Student: The target is lipoyl(octanoyl) transferase from Tetraselmis sp. GSL018.

Target sequence: MSRRLEIVNKTCKLLKYREGLALQELFAEQVKISQSASCHLLLLQHNPVYTLGKRGRQEDFREAQQDVLRQGIDVEAVPRGGEVTFHGPGQLVAYPIVNLRELRVGARAWIERLEQCVVDTAAVFGVTAKGQVPGRTGVWVEERKLAALGVKISHGISSHGLALNVSTDLSFFSKIVPCGLPDKEVTSLEKETGEVIDMQNVVKVFCDVFAAEFGYGNVLKANDRTDKLA

Starting minibinder: HDDDDDDDDDEEERYESFLQKVRRLLQLILELIRNGGDEDIIERAIELLESAVERYLNGDDDDDNFDDDDDDEIYLDSDGIFRRRRRRR

Folding the sequences together gives this model.
């Protein structure tokens, strides 16, 4: 069976975090049944939300949680690795749902190549970034975190993925103190360049880079129509 | 149904596994509806349910039993270490 990359681009609107989870579950079931190296690459932006991964703790944002609740910002416990993080408008979230056993890519190589996809994408926009930093998962501009990565691998199927700050309001990150992690600054493509950067241009570049990195020649854009408004 | 399978415990386990799969897929469909999912996406979820039913009726559901095995889950943490499922206590 020929392997296919299906690009599911939902970045024209904001999605609740739980909608993103449900979509990932749907695509994971499709991948499990197909038993192929075909990938669903879900791309989206979330409504503002703080998420607590498997190592996240309520105390990691004690002050921010009270401020968050008064502002009506969601807080979700979530089934990914890592600690607390933030998602919101201007952040490209990419959830590549694929059977890594069928793709013949080991878990560490998967993460490192995803980091490379972000590095290569950032380079197109004039930002020199690094992945594959020992002990510090993510993509970094010097000591500033440009993108976070966190995955769950179940029966060889990867879910969750990465969050790349394009034009994200970075002040939301100051309200979290991850347990056991040193304070690191965050950044974005917009902050590093001083330029307004169109999310759809970043999406196009990332999808092209991802397809090339993993050898997907059969690319389908399933939800490229922007006239589906609810 | 054409095969001579005399183990009633296996059939009961197969049926219970199928019911849990159906319950999970129905919950997925409901969550997609509640969260404003597109008609196309909801239709895909319904097709998954239909396929699960068809596989059960045809006896092709051997692989469906691995969905709930938490021991097969690994997670990447911010320190770059893969860990198995963290138990909450």
């Amino acid at each position: 069976m020929s392997r296919r990359l299906e690009i599911v681009n939902k970045t024209c609107k904001l999605l609740k975090y739980r909608e993103g989870l449900a979509l990932q579950e749907l695509f994971a079931e499709q991948v499990k049944i197909s038993q192929s190296a075909s990938c669903h690459l879900l791309l989206l932006q979330h409504n503002p939300v703080y998420t607590l991964g498997k190592r996240g703790r309520q105390e990691d944002f004690r002050e921010a949680q009270q401020d968050v609740l008064r502002q009506g910002i969601d807080v979700e416990a979530v089934p990914r690795g890592g600690e607390v993080t933030f998602h919101g408008p201007g952040q490209l979230v990419a959830y590549p749902i694929v059977n890594l056993r069928e793709l013949r890519v080991g878990a560490r190589a998967w993460i490192e190549r995803l980091e490379q996809c972000v590095v290569d994408t950032a380079a197109v926009f004039g930002v020199t970034a690094k992945g594959q930093v020992p002990g510090r998962t993510g993509v970094w501009v010097e000591e500033r975190k440009l993108a976070a990565l966190g995955v769950k691998i179940s029966h060889g199927i990867s879910s969750h993925g990465l969050a790349l700050n394009v034009s994200t309001d970075l002040s939301f990150f100051s309200k979290i103190v991850p347990c056991g992690l040193p304070d690191k600054e965050v950044t974005s493509l917009e902050k590093e360049t001083g330029e307004v950067i169109d999310m759809q241009n970043v999406v196009k570049v990332f999808c092209d880079v991802f397809a090339a990195e993993f050898g997907y020649g059969n690319v389908l854009k399933a939800n490229d129509r922007t006239d589906k408004l609810a | 149904h054409d095969d001579d399978d005399d183990d009633d415990d296996d059939e009961e386990e197969r049926y219970e596994s199928f019911l849990q799969k159906v319950r999970r897929l129905l919950q997925l469909i409901l969550e997609l509806i509640r969260n404003g999912g597109d008609e196309d996406i909801i239709e895909r979820a319904i097709e998954l349910l239909e396929s699960a039913v068809e596989r059960y009726l045809n006896g092709d559901d051997d692989d469906d039993n691995f969905d709930d095995d938490d021991d097969d889950e690994i997670y990447l943490d911010s320190d770059g270490i893969f860990r198995r499922r963290r138990r909450r206590r």

All structures here are computer models, and every effect on binding is predicted from them rather than measured.

How does the binder replacement R86K change affinity for the target?

Tutor: It probably leaves it unchanged. Position 86 lies in a loop near the binder's C-terminus, where neither arginine nor lysine keeps a steady contact with the target. The positive charge is also preserved. The starting design remains the incumbent.

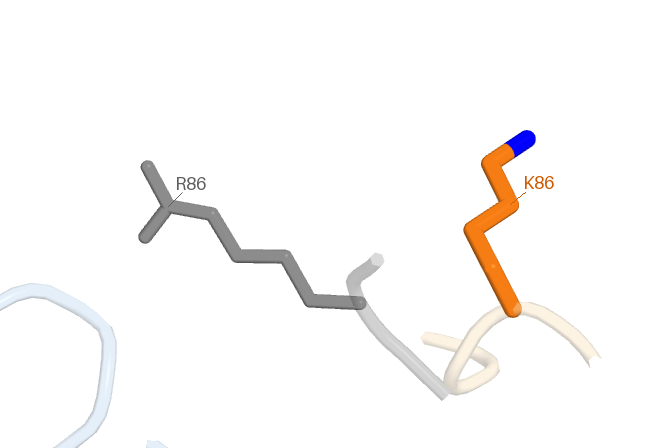
R86K, with no target residue near enough to draw; close-ups show the old side chain in gray, the new one in orange and target residues in blue. Each close-up shows one of several predicted models, with close polar atoms joined by dashes; the text counts only contacts that most of the models share.

Student: Is binding diminished in the R24V+D38N+E73K+F82G variant?

Tutor: Yes, it is predicted to be diminished, and the incumbent stays. The variant has no reliable pose, so only the old contacts can guide us. Binder R24, D38 and E73 form salt bridges with target E29, K10 and K152 respectively, while binder F82 lies against target A107, R108 and I111. The replacements neutralize two of those charges, reverse the third and remove the ring. Any of these could contribute.

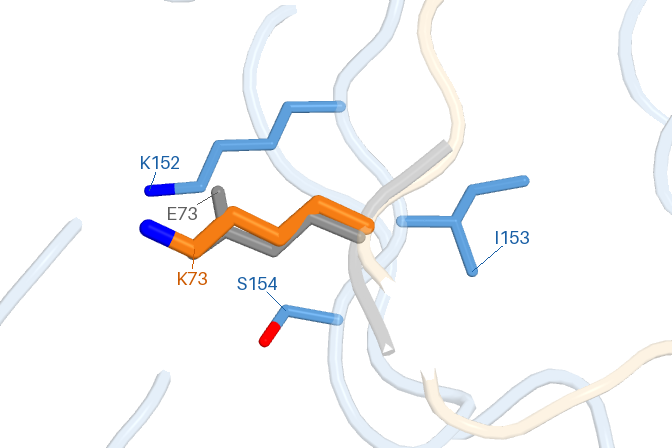
E73K, with target K152, I153 and S154.

Student: Predict the consequence of L28Y+R55W+E73D for target engagement.

Tutor: Probably weaker engagement, with no dependable placement, so the variant is dropped. In the incumbent, L28 on the first helix nestles against target A22, E25 and L26, and binder R55 on the second helix touches target I33. Large aromatic rings may fit poorly there. Aspartate at 73 keeps the charge but might fall short of target K152. These effects cannot be separated.

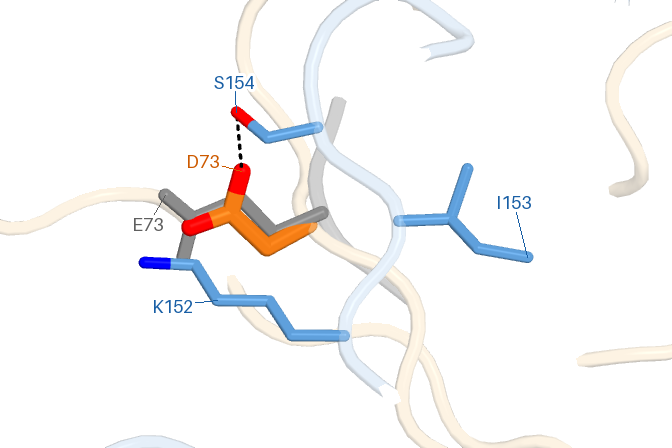
E73D, with target K152, I153 and S154.

Student: After D69N+D77Y, does binding go down?

Tutor: Yes, it is expected to go down, and we keep the incumbent. Binder D69, in a loop, only grazes target H155. Binder D77, on the first strand, forms a salt bridge with target R55 and hydrogen bonds with target G82 and T137. Tyrosine cannot supply that negative charge, which makes D77Y the likelier cause, though there is no trustworthy new pose to inspect.

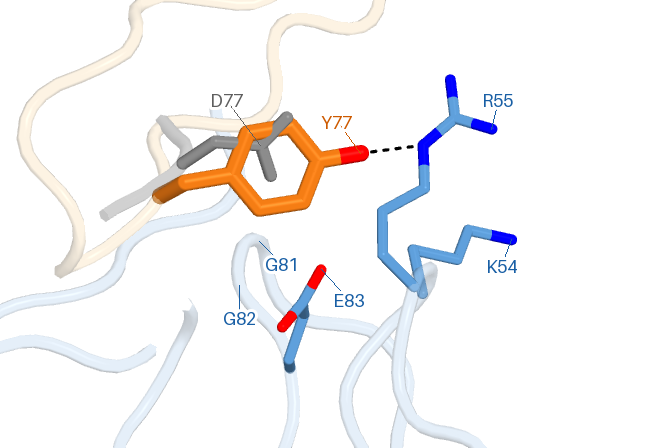
D77Y, with target K54, R55, G81, G82 and E83.

Student: With A45W+I74E+Y75E, would the binder hold the target more firmly?

Tutor: No, about as firmly as before by prediction, but in a different pose. On the binder's second helix, A45 skims target L26, whereas W45 meets target V124, V205 and V209. Position 74 keeps its backbone hydrogen bond to target I153. Binder Y75 covers target K54, R80, G81 and K152, while E75 keeps only K54, now through a salt bridge. New contacts may offset the losses, and the incumbent stands.

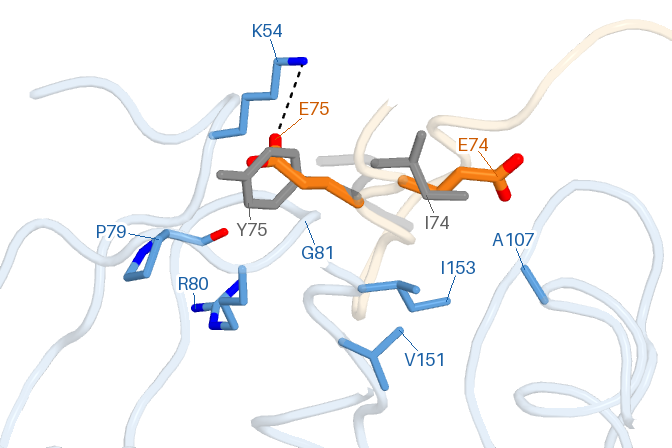
Y75E+I74E, with target K54, P79, R80, G81, A107, V151 and I153.

Student: How does L28F+D79E change affinity?

Tutor: It probably lowers it, so neither replacement is kept. The model cannot settle on a pose. Binder D79, in the loop between the strands, pairs with target R55, and the longer glutamate might disturb that geometry. This is also another aromatic ring at binder 28, beside target A22 and L26. Crowding is plausible, but neither ring is tested alone.

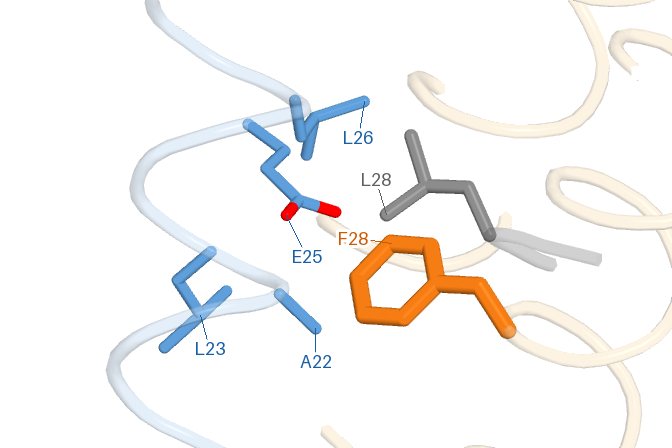
L28F, with target A22, L23, E25 and L26.

Student: Is binding diminished with R44K?

Tutor: Yes, the prediction is diminished binding with no convincing pose, and arginine stays. From the second helix, binder R44 forms a salt bridge with target E6 and rests against target L26. Since this replacement comes alone, positive charge appears insufficient here. Arginine's longer reach and flat guanidinium group, which can donate several hydrogen bonds, may be what the site needs.

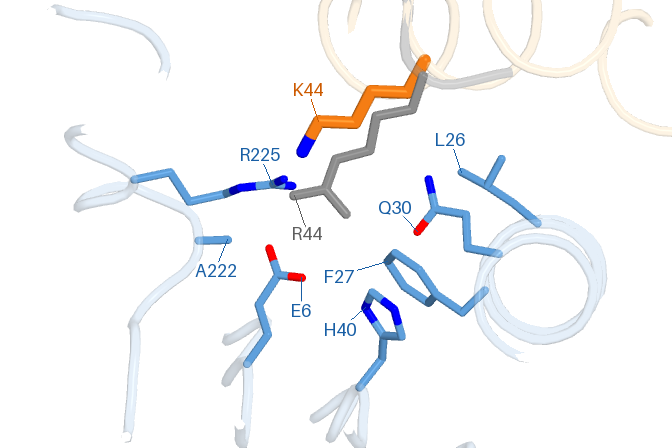
R44K, with target E6, L26, F27, Q30, H40, A222 and R225.

Student: What would you predict for target engagement with L28I?

Tutor: Probably stronger engagement, and this becomes the incumbent. Isoleucine touches the same target residues as leucine: A22, E25 and L26. Elsewhere, binder E31 reaches target R18, binder D72 gains a backbone hydrogen bond with target H155, and binder K21 no longer sits near the like charge of target K32. Binder I41 loses some packing. Branching closer to the backbone may seat the helix slightly differently.

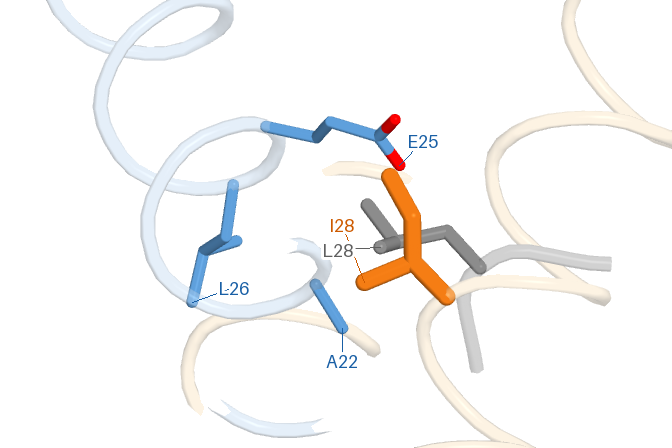
L28I, with target A22, E25 and L26.

Student: Does binding go down after D40E+G80A+F82E?

Tutor: Yes, in the model it goes down, so the L28I design stays. Binder 40 goes from no steady contact to brushing target N223. On the second strand, G80's backbone hydrogen bonds to target R108 and T137 disappear with alanine. Binder F82 covers target A107, R108 and I111, but E82 touches P134 instead. Losing glycine's backbone freedom or the hydrophobic ring could each explain the decline.

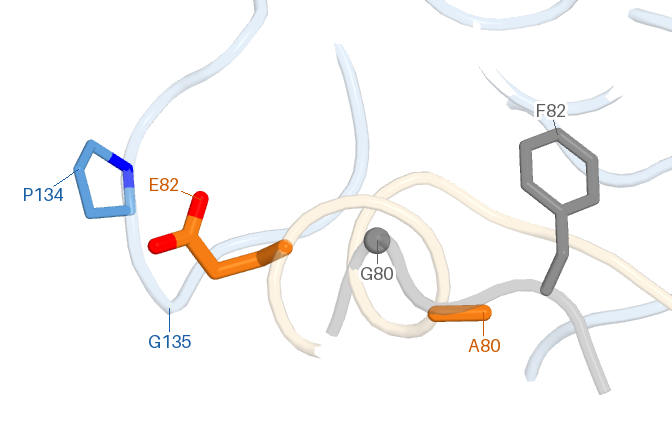
F82E+G80A, with target P134 and G135.

Student: Would K21H+R24L give a firmer hold?

Tutor: No, the predicted hold is far less firm, and the pair is rejected. Binder K21 and R24, on the first helix, both form salt bridges with target E29. Leucine is uncharged and histidine mostly so, leaving that glutamate without either partner. This probably outweighs relieving the repulsion between binder R24 and target K32, although the variant cannot be placed reliably.

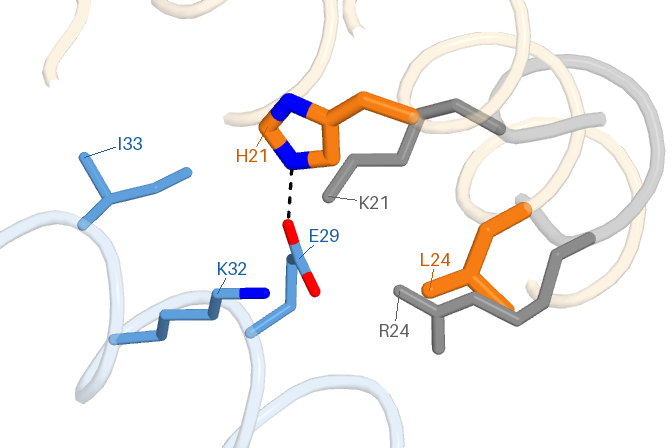
K21H+R24L, with target E29, K32 and I33.

Student: What does E31A+R44Y do to affinity?

Tutor: It probably lowers it sharply, leaving the pose uncertain and the incumbent in place. Binder E31 lies against target R18 and A22, which alanine would cover less well. Binder R44 here bridges to target E6 and hydrogen bonds with target Q30. Tyrosine cannot make the salt bridge. That agrees with the lysine result in suggesting a need for arginine, though E31A may share the blame.

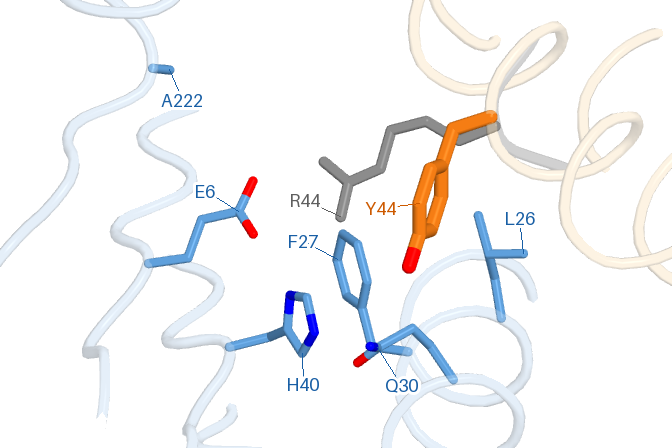
R44Y, with target E6, L26, F27, Q30, H40 and A222.

Student: Is binding diminished in the D40R+Y75Q variant?

Tutor: Yes, greatly diminished according to the prediction, so it is set aside. No credible pose emerges. Binder D40 has no steady partner, whereas Y75 spreads across target K54, R80, G81 and K152. Glutamine lacks the broad ring that suits those long side chains, and it also lacks the charge that may have compensated in Y75E. Charge reversal at 40 could matter too.

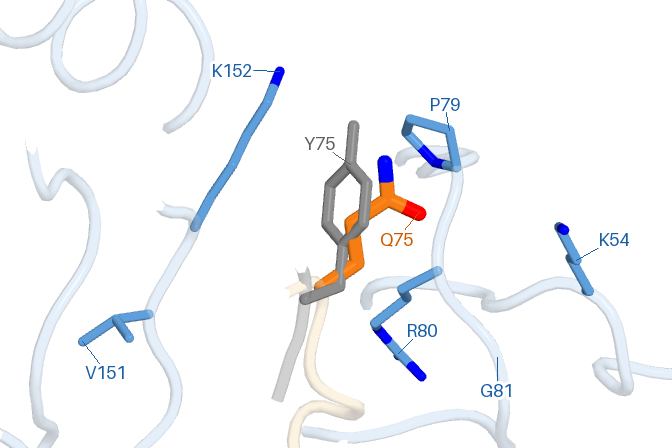
Y75Q, with target K54, P79, R80, G81, V151 and K152.

Student: Predict the consequence of K21R+F66Y for engagement.

Tutor: Probably stronger engagement, and both replacements join L28I in the incumbent. The contacts do not clearly explain why. Binder R21 gives up lysine's salt bridge to target E29, and Y66 on the third helix touches target K32 and H155 just as phenylalanine does. Binder L25 now reaches target E29 and binder N35 reaches target R18, but other first-helix contacts vanish. The bridge from position 21 seems dispensable while R24 remains.

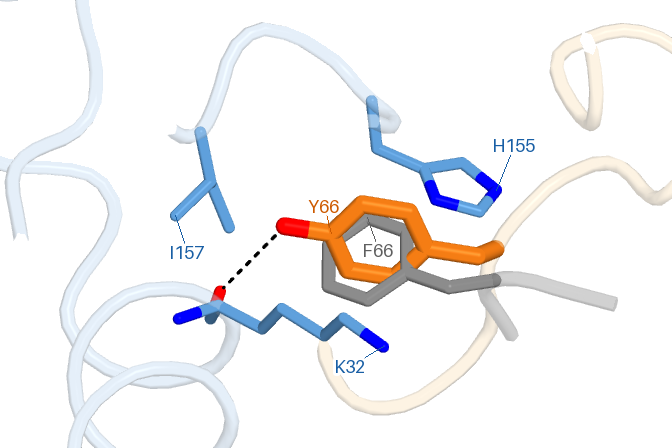
F66Y, with target K32, H155 and I157.

Student: After G37S+Y66V+D67N, does binding go down?

Tutor: No, it is predicted to go up instead, and all three are carried forward. In the loop after the first helix, G37 only grazes target E19, while serine hydrogen bonds to it. Binder 67 moves from slight contact with target H155 to a backbone hydrogen bond. V66 merely brushes target K32 and Q35, so a ring seems unnecessary there. The new hydrogen bonds may account for the gain.

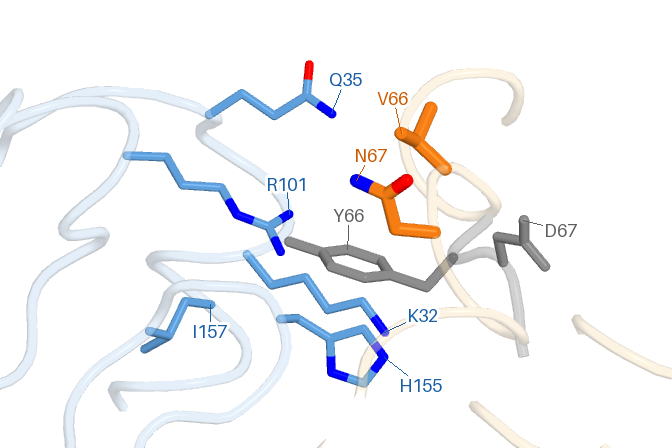
Y66V+D67N, with target K32, Q35, R101, H155 and I157.

Student: With I41Y+D63Q+L76A+R84E, would the binder hold on more firmly?

Tutor: Yes, more firmly in the model, making this the incumbent. On the second helix, I41 touches target K10 and L23, and tyrosine extends that to V8, L26 and F27, a largely hydrophobic patch. Binder Q63 makes fuller contact with target Q35. Binder A76 loses target T137 but keeps I111 and the backbone hydrogen bond to V151. Binder 84, previously without a partner, now forms a salt bridge with target K54. No single replacement can claim the credit.

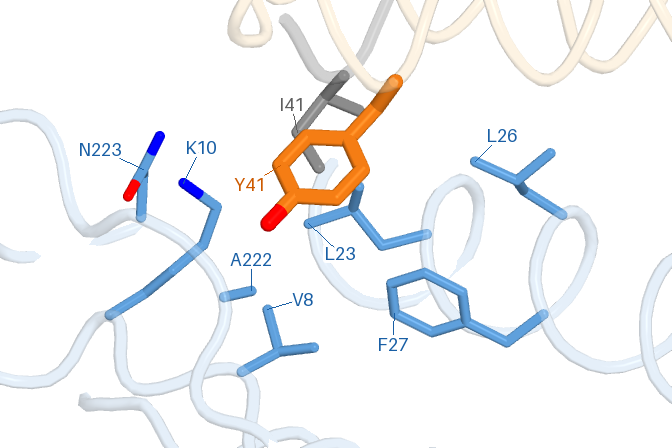
I41Y, with target V8, K10, L23, L26, F27, A222 and N223.

Student: How does L32F+R86M change affinity?

Tutor: It probably lowers it, so the incumbent holds. Binder L32 sits against target A22 and L23, and phenylalanine adds L26. M86 gains only a glancing contact with target H155. Meanwhile, binder D38 loses its salt bridge to target K10, and binder R24 and L25 lose their packing against target E29. The larger ring may nudge the first helix aside, costing more than it adds.

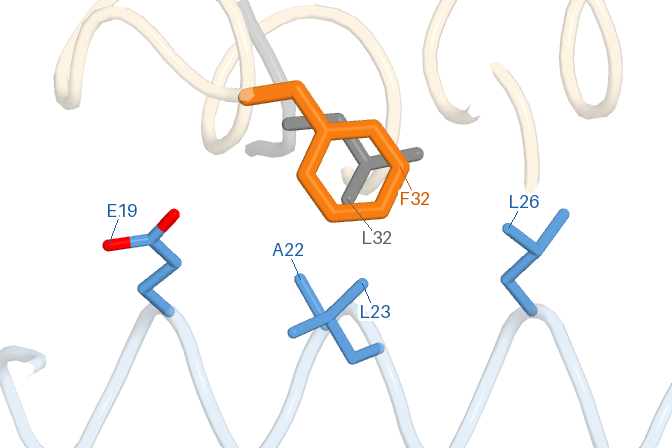
L32F, with target E19, A22, L23 and L26.

Student: Is binding diminished with R55K+E73K+Y75M+D79T?

Tutor: Yes, it is predicted to be much diminished, and the pose shifts, so the variant is discarded. Binder K73 loses glutamate's salt bridge to target K152, and M75 keeps none of tyrosine's contacts with target K54, P79, R80 and K152. Binder 55 loses its slight contact with target I33, while 79 trades packing against target T137 for a backbone hydrogen bond. The losses on the first strand seem the likeliest cause.

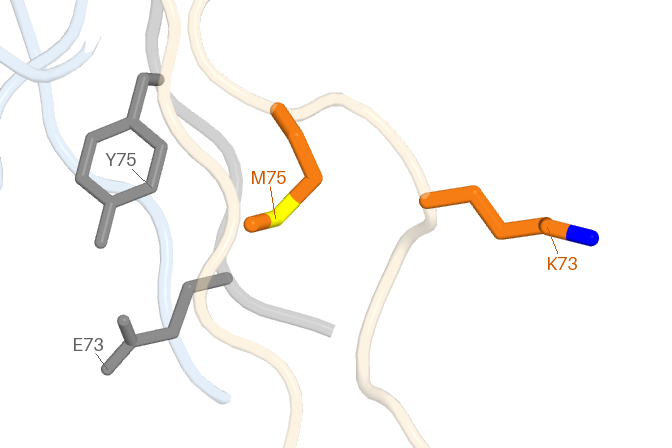
Y75M+E73K, with no target residue near enough to draw.

Student: Which design is best overall?

Tutor: The incumbent, carrying K21R+L28I+G37S+I41Y+D63Q+Y66V+D67N+L76A+R84E. It is predicted to bind far better than the start, with a confidently modelled interface.

Final sequence: HDDDDDDDDDEEERYESFLQRVRRLLQIILELIRNGSDEDYIERAIELLESAVERYLNGDDDQDNVNDDDDDEIYADSDGIFRERRRRR

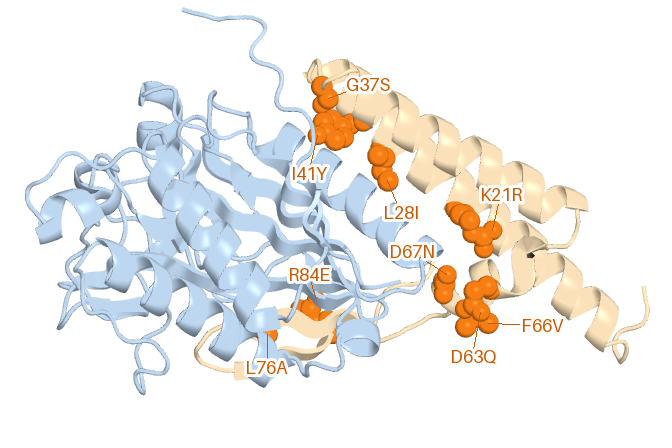
The whole final complex, with the target in pale blue, the binder in pale orange and side chains that differ from the start as orange spheres.

Student: What does this target want from a binder?

Tutor: The predictions favor covering two surfaces. Against the target helix bearing A22, L23 and L26, they favor aliphatic side chains at binder 28 and 32, especially isoleucine at 28, with room for tyrosine at 41. Polar partners surround this patch: binder R24 for target E29, S37 for E19, D38 for K10, and R44 for E6 and Q30.

On the other surface, binder 74 and 76 pair their backbones with the target strand at I153 and V151. The favored designs keep a tyrosine at 75 and place acids opposite target bases: binder E73 for K152, D77 for R55, and E84 for K54.

The predictions argue against replacing binder R44, even with lysine. Less certainly, because those replacements come in groups, they discourage aromatic rings at 28 or 32, removing both positive partners of target E29, reversing the charge at 73, and giving up Y75, D77 or the G80 and F82 pair.